A helical minibinder against a VIT domain-containing protein

An aspartate in an acidic loop is the most distinctive residue of this site, on a VIT domain-containing protein from a Pseudomonadota bacterium. Side chains from both the second and third helices of an 86-residue minibinder gather around it. All structures and binding effects described here come from calculation rather than experiment.

The target sequence, which may be one domain of the protein, is: MMTITESKAHAVLIAAFLWLAIGTQFAQAQTSRNEVLDEVVIVDRSECAVIRVKFNLPVKYKNHFPETAGKELRVYLAPVAVTAEERQQVVRSEYFSPPDSDIVEIAEIIYEGRDVVEPYLTLLFAHPMKFSVKQGDDFRSVIISVYLPEAKNGCMP

The starting binder is: NDDDEEAADERRIAGMNAAELEENIAITRAQKKVLKQIGQQLRAQYRQSSDFEERRELRRAIERVKKQQAKLLNRLHRLLRQLKAQ

The predicted pose of the binder on its target:
């Protein structure tokens, strides 16, 4: 364990293994904290996939289009941007690399906030999918369930 | 002759044992990952391009990749269904 005089070296060590994650505590997530999309996770189930799209700031799900099926899903959002930095972030566009899945092939994930009346998230699928959308209960995510065409039971949690 | 090739592939999958199915599932997953990366690169190039001819060629390449992505996903579903039936 390091002494107080080695606290500065200790801070560097923390930056090495943790902050570094982002690096430093306040620098730790400078680039990632400046972005709207935080993480996208897909959990494959037998006849469906559950996609959780997490945001770096609070976001309210409003609605989505089309309502039940298509190749392009738009999810309209109301982000809660408090700081000046957050307000600049939410009026930009971001592309996120889709995760792998055995159930769904996503071609693109896009957050669009530039030059729009309402910001939205777009998921482009490689072929038509059935889906449903709801607000994540942490109010920082949206949950998209995507179903195989012949799914019988929906996507039970 | 895509229909003949698909029918032949369906016959091949139907004749696979569990070990062969798991190997082909892993191969198909790897192919899907590579193809997804290629598609992402093409889309990034499309977004950066202002040249009409280049954008036209990129749109065509992107469409070909999307068709192949759909084919690979369908193949993966067939392999997984066959494995489940074992």
């Amino acid at each position: 364990m390091m002494t107080i005089t080695e606290s500065k070296a200790h801070a560097v060590l923390i930056a090495a293994f943790l902050w570094l994650a982002i690096g430093t505590q306040f620098a730790q997530a400078q680039t990632s904290r400046n972005e709207v999309l935080d993480e996208v996770v897909i959990v494959d189930r037998s006849e469906c996939a559950v996609i959780r799209v997490k945001f770096n700031l609070p976001v309210k799900y409003k609605n989505h289009f089309p309502e039940t099926a298509g190749k392009e899903l738009r999810v309209y959002l109301a982000p809660v941007a408090v700081t000046a930095e957050e307000r600049q972030q939410v009026v930009r566009s971001e592309y996120f690399s889709p995760p792998d899945s055995d159930i769904v092939e996503i071609a693109e994930i896009i957050y669009e906030g530039r030059d729009v009346v309402e910001p939205y998230l777009t998921l482009l699928f490689a072929h038509p999918m059935k889906f449903s959308v709801k607000q994540g209960d942490d109010f920082r995510s949206v949950i998209i369930s995507v179903y195989l065409p012949e799914a019988k039971n929906g996507c039970m949690p | 002759n895509d229909d003949d090739e698909e029918a032949a592939d369906e016959r091949r999958i139907a004749g696979m044992n569990a070990a062969e199915l798991e190997e082909n599932i892993a191969i198909t997953r790897a192919q899907k990952k590579v193809l997804k990366q290629i598609g992402q690169q093409l889309r990034a190039q499309y977004r950066q391009s202002s040249d009409f001819e280049e954008r036209r060629e990129l749109r065509r390449a992107i469409e070909r990749v999307k068709k192949q992505q759909a084919k690979l996903l369908n193949r993966l579903h067939r392999l997984l269904r066959q494995l489940k039936a074992q």

The aspartate is target Asp102, which forms a salt bridge with binder Arg29 and also meets binder Leu76, His77 and Leu80. Binder Lys32 and Lys36 pair with target Glu105 and Asp100, while binder Arg43 and Arg47 reach Glu108 on a target strand. Each trial makes one swap in the template, meaning the best design so far.

Trial 1. The swap p.Arg43Lys, in helix 2, is predicted to weaken binding. The arginine packs against target Ala107 and Glu108 and forms a salt bridge with the latter. Lysine still touches Glu108 and hydrogen-bonds to the Ala107 backbone, but the bridge is lost and the binder shifts. Positive charge alone seems insufficient, perhaps because arginine's longer reach and broad guanidinium group fit this carboxylate better.

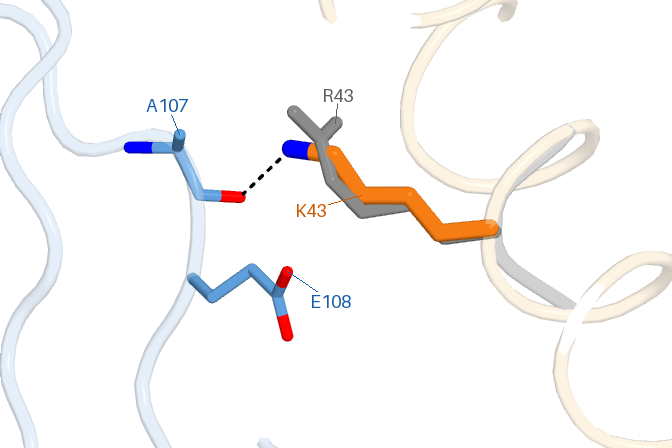
The p.Arg43Lys swap beside target Ala107 and Glu108, with the old side chain in gray, the new one in orange and target residues in blue. In every panel, a dashed line is a polar contact in that particular model; a bond that most other predictions lack is treated as absent in the text.

Trial 2. One turn along the helix, p.Arg47Glu has a negative predicted effect. Arg47 lies against target Tyr95 and pairs with Glu108, whereas glutamate only grazes the tyrosine and cannot form that pair. An acid is probably a poor neighbor for this acidic strand. Binder Lys66 also moves away from the like charge of target Lys71, evidently without compensating.

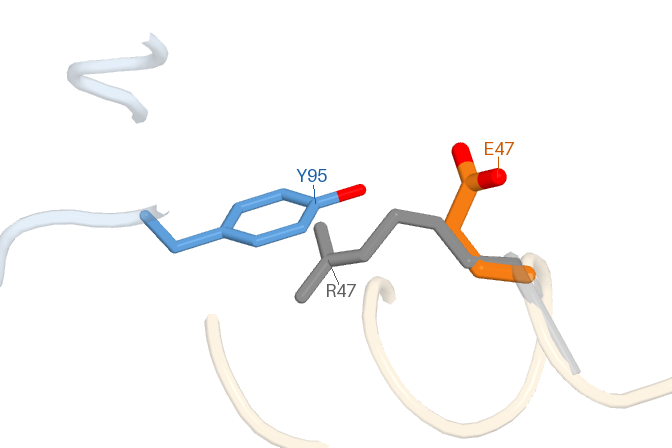
The p.Arg47Glu swap with target Tyr95.

Trial 3. At the same position, p.Arg47Ile is expected to hurt binding. The short, branched side chain makes no lasting contact with the target, giving up both Tyr95 and Glu108. Elsewhere, binder Arg43 gains a hydrogen bond to the target Ala107 backbone, and binder Lys66 leaves target Lys71 for Ala107 and Leu124. These gains apparently cannot replace the arginine, and the original template stays.

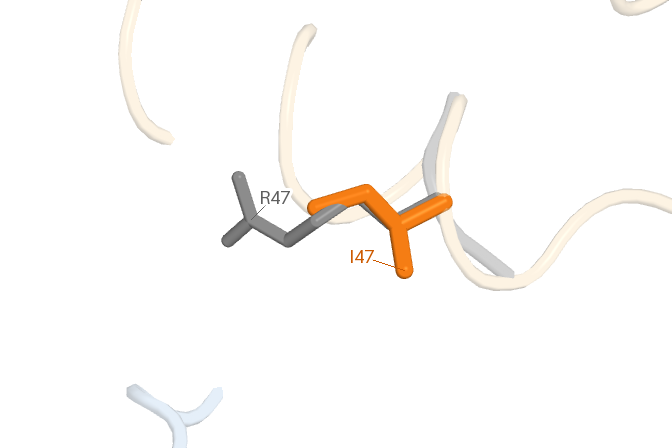
The p.Arg47Ile swap, with no target residue near enough to be drawn.

Trial 4. The predicted effect of p.Gln40Tyr, also in helix 2, is positive. Glutamine only brushes target Ser97 and Pro98, but tyrosine packs against Phe96 and Ser97. Its ring plausibly supplies a broad surface where the flexible amide offered little. Binder Lys66 gains contact with target Ala107, while binder Arg47 loses its salt bridge to Glu108. Tyr40 enters the template.

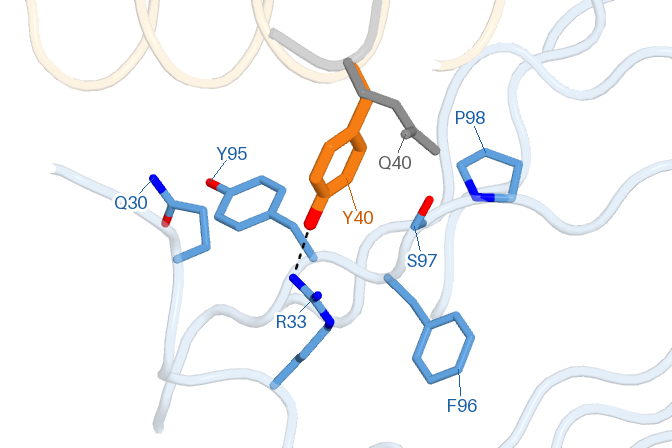
The p.Gln40Tyr swap among target Gln30, Arg33, Tyr95, Phe96, Ser97 and Pro98.

Trial 5. In helix 3, p.Ala70Trp is predicted to weaken binding. Alanine sits against target Ala126 and His127, and the much larger tryptophan keeps only His127. Binder Leu73 loses target Val104 and Glu105, and binder Lys66 loses Ala107, which suggests that the indole props the helix away from a close fit. The loss comes even though binder Tyr40 reaches target Pro98 and the Arg47 salt bridge returns.

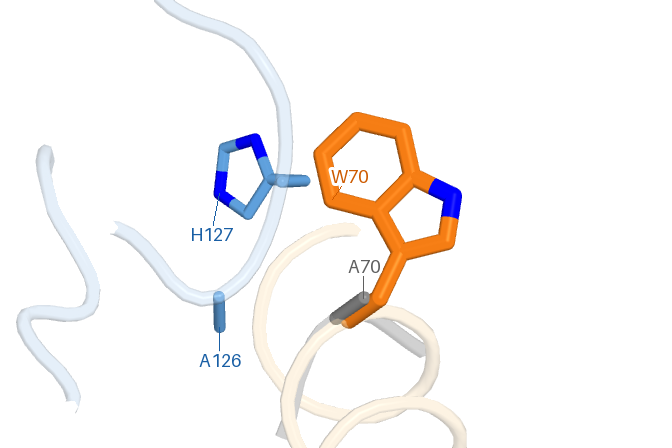
The p.Ala70Trp swap next to target Ala126 and His127.

Trial 6. With p.Arg47Gln, the predicted effect is strongly negative. Glutamine packs on target Tyr95, just as arginine does in the current template. Binder Arg43 trades target Ala107 for Tyr95, and binder Lys66 gains a salt bridge with Glu108 and contact with Leu124. These changes do not explain so large a loss. Every replacement tried at position 47 removes a long, positive side chain, so that combination may matter even without a steady salt bridge.

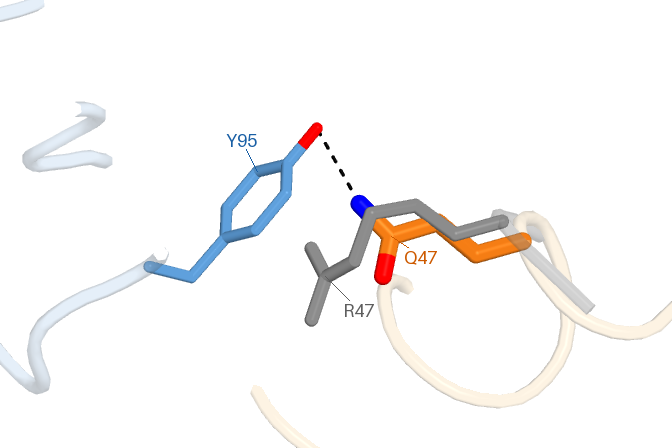
The p.Arg47Gln swap with target Tyr95.

Trial 7. Reversing a charge in helix 3 with p.Lys66Glu leaves predicted binding about the same. Lysine packs on target Ala107 but lies close to the like charge of Lys71, and glutamate exchanges both for a salt bridge with Lys71. Binder Tyr40 gains target Pro98 and Arg47 regains its bridge, but binder Lys36, Gln69 and Ala70 lose, respectively, packing on Pro98, a hydrogen bond to Glu105 and packing on Ala126. Gains and losses may simply cancel, and the template keeps its lysine.

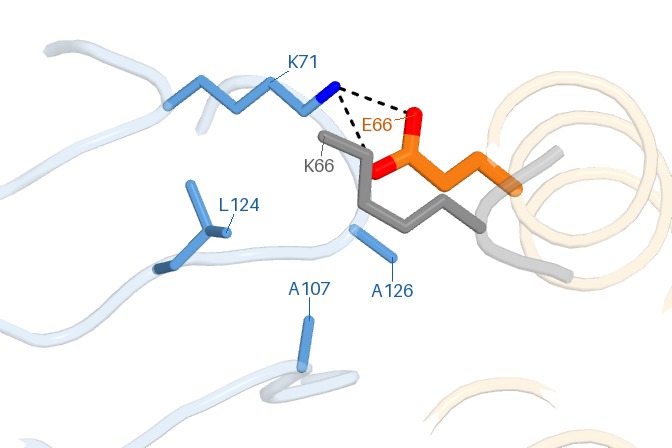
The p.Lys66Glu swap amid target Lys71, Ala107, Leu124 and Ala126.

Trial 8. The swap p.Arg29Trp, in helix 2, is expected to hurt binding severely. Arg29 supplies the salt bridge to target Asp102, which a bulky, neutral indole cannot reproduce. The variant cannot be placed on the target with confidence, so its contacts are unknown. Either the lost charge or the added bulk could be responsible.

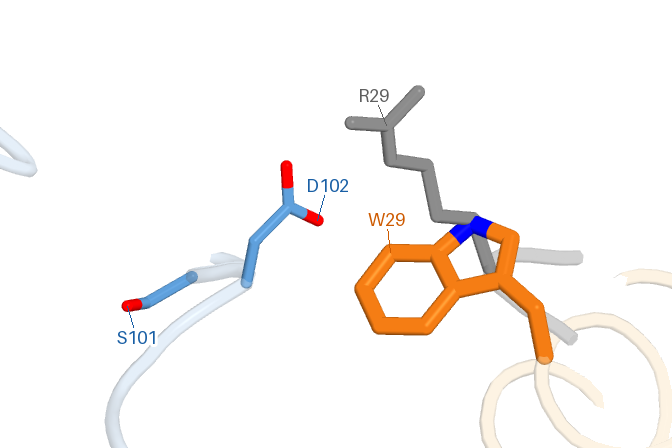
The p.Arg29Trp swap near target Ser101 and Asp102.

Trial 9. The swap p.Gln45Val is predicted to strengthen binding. Neither glutamine nor valine at this helix 2 position touches the target consistently, and the only new contact is between binder Lys66 and target Leu124. The benefit may be indirect, through the way the helices settle, but the contacts offer no clear explanation. Val45 joins Tyr40 in the template.

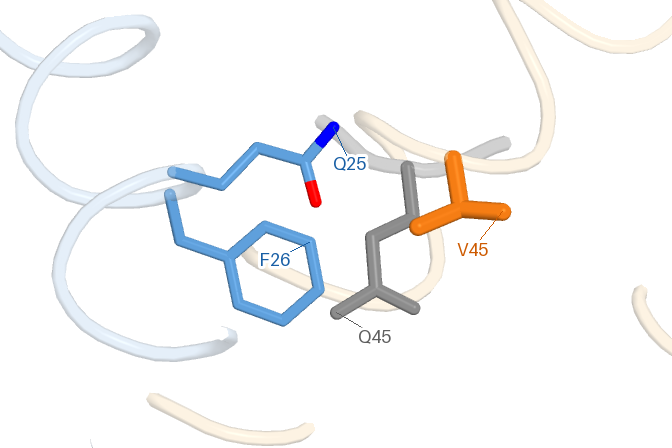
The p.Gln45Val swap with target Gln25 and Phe26.

Trial 10. Nearby, p.Gln41Tyr has an essentially neutral predicted effect. Glutamine has no regular partner on the target, while tyrosine packs against target Trp19, outside the main site. Meanwhile binder Lys66 loses target Leu124. An added aromatic contact need not bring a net gain, and this swap is not carried forward.

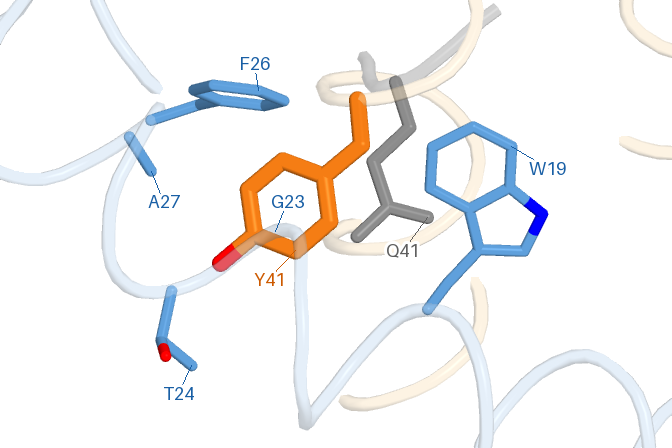
The p.Gln41Tyr swap alongside target Trp19, Gly23, Thr24, Phe26 and Ala27.

Trial 11. For p.Gln37Arg, again in helix 2, the predicted effect is strongly negative. The glutamine has only a glancing contact with target Ser97, and the arginine finds no stable partner as the binder changes position. So faint a lost contact does not account for the outcome. The shift hints that a longer, charged side chain disturbs the docking, despite the acidic character of the site.

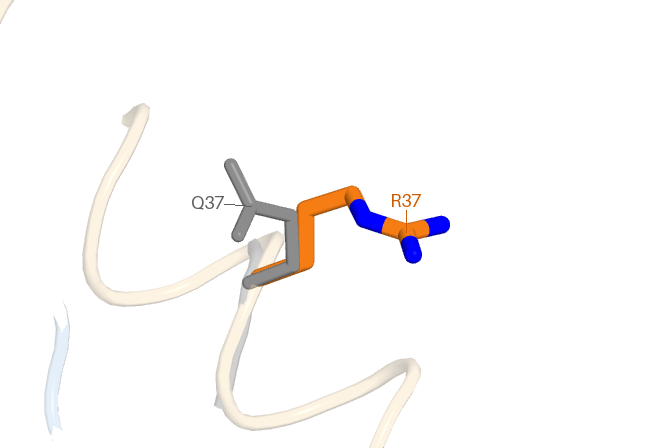
The p.Gln37Arg swap, with no target residue within drawing range.

Trial 12. In helix 3, p.His77Tyr is expected to hurt binding. Histidine hydrogen-bonds to the backbone of target Asp102 and packs on Ile103, while tyrosine abandons both for Leu148. Binder Lys36 and Tyr40 gain packing on target Asp100 and Pro98, but binder Lys66 loses Ala107 and Leu124. The compact imidazole probably places a hydrogen-bonding group against the loop in a way the longer phenol cannot.

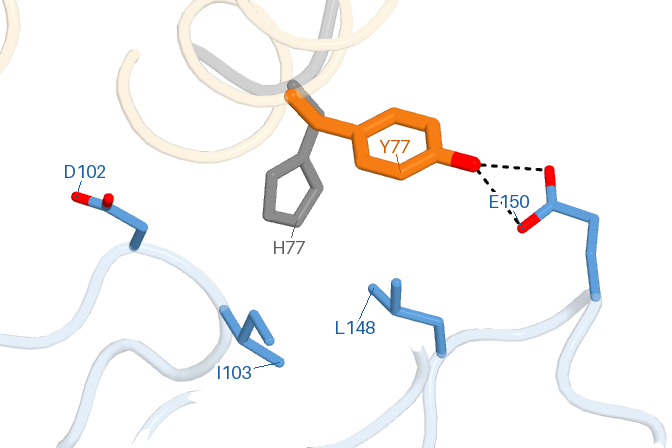
The p.His77Tyr swap with target Asp102, Ile103, Leu148 and Glu150.

Trial 13. The adjacent swap p.Leu76Trp is predicted to weaken binding greatly. Leucine rests against target Asp102, whereas the tryptophan variant yields no reliable bound arrangement. Crowding is a reasonable guess, since several binder side chains already share this part of the loop, but the uncertain structure cannot confirm it.

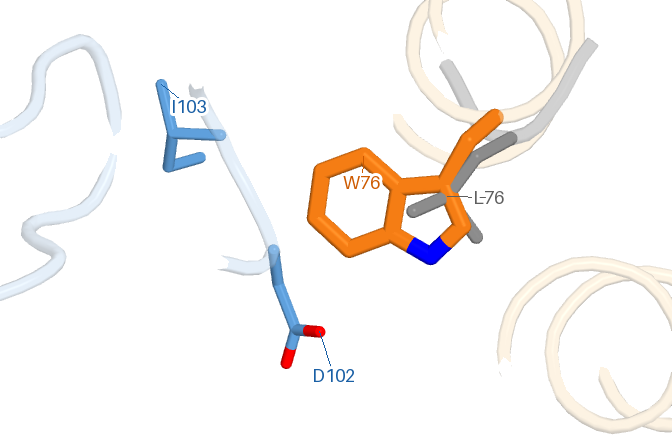
The p.Leu76Trp swap beside target Asp102 and Ile103.

Trial 14. The conservative helix 2 swap p.Lys33Arg is expected to make little difference to binding. Lysine only just reaches target Asp100, and arginine packs against it without forming a salt bridge. Binder Lys36 already offers that aspartate a positive partner, which may leave little to gain. The template is unchanged.

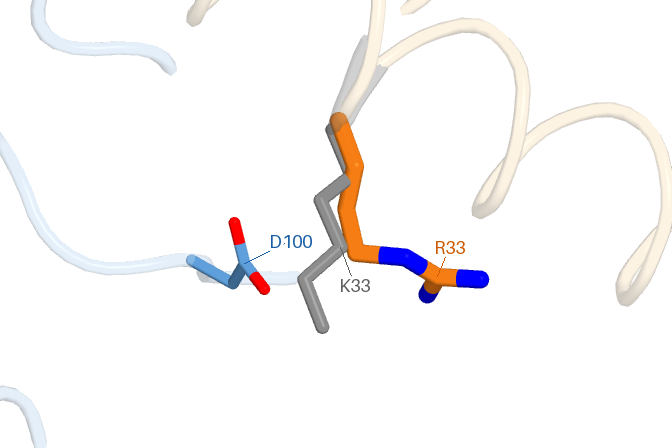
The p.Lys33Arg swap with target Asp100.

Trial 15. The swap p.Gln69His, in helix 3, has a large negative predicted effect. Glutamine both packs against target Glu105 and hydrogen-bonds to it. With histidine, the binder's placement becomes too uncertain to assign contacts. The shorter, stiffer side chain may be unable to reproduce the geometry of the amide.

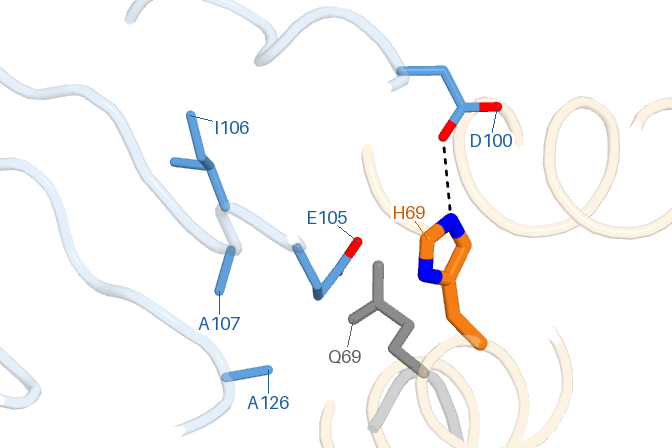
The p.Gln69His swap near target Asp100, Glu105, Ile106, Ala107 and Ala126.

Trial 16. The swap p.Lys66Met is predicted to strengthen binding. In this template, lysine packs on target Ala107 and Leu124 while its charge sits near Lys71. Methionine keeps that packing, removes the repulsion, and also packs against target Lys71 and Ala126. Since glutamate offered a salt bridge here without a net benefit, this largely nonpolar patch appears to reward a flexible hydrophobic side chain more than a matching charge. Met66 enters the template.

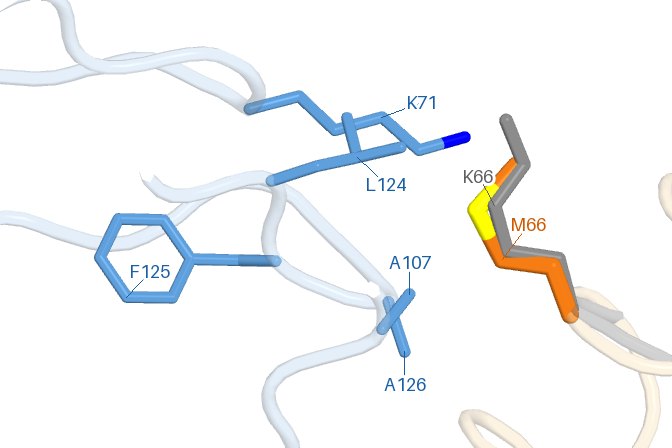
The p.Lys66Met swap among target Lys71, Ala107, Leu124, Phe125 and Ala126.

The best design overall carries p.Gln40Tyr, p.Gln45Val and p.Lys66Met. It is predicted to bind far better than the starting binder, and its interface is modelled with confidence.

Its sequence is: NDDDEEAADERRIAGMNAAELEENIAITRAQKKVLKQIGYQLRAVYRQSSDFEERRELRRAIERVMKQQAKLLNRLHRLLRQLKAQ

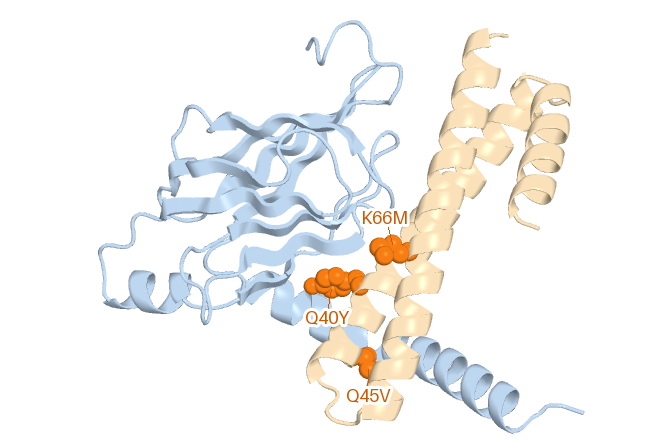
The whole final complex, with the target in pale blue, the binder in pale orange and the side chains that differ from the start as orange spheres.

For this target, the predictions favor a binder whose helix 2 presents long, positive side chains to the acidic residues: Arg29 to target Asp102, and Arg43 and Arg47 to target Glu108. Binder Lys32 and Lys36 add salt bridges with target Glu105 and Asp100, though neither was varied. An aromatic ring at binder position 40 suits target Phe96 and Ser97, and valine is favored over glutamine at 45 for reasons that remain unclear.

On helix 3, the predictions favor a close fit: hydrophobic Met66 on the target patch around Ala107 and Leu124, small Ala70 against Ala126 and His127, and Leu76 against Asp102, supported by the untested binder residues Leu73 and Leu80. Binder Gln69 and His77 provide hydrogen bonds to target Glu105 and the loop backbone. The predictions argue against tryptophan at binder positions 29, 70 and 76, arginine at 37, histidine at 69, tyrosine at 77, and giving up the arginine at 43 or 47.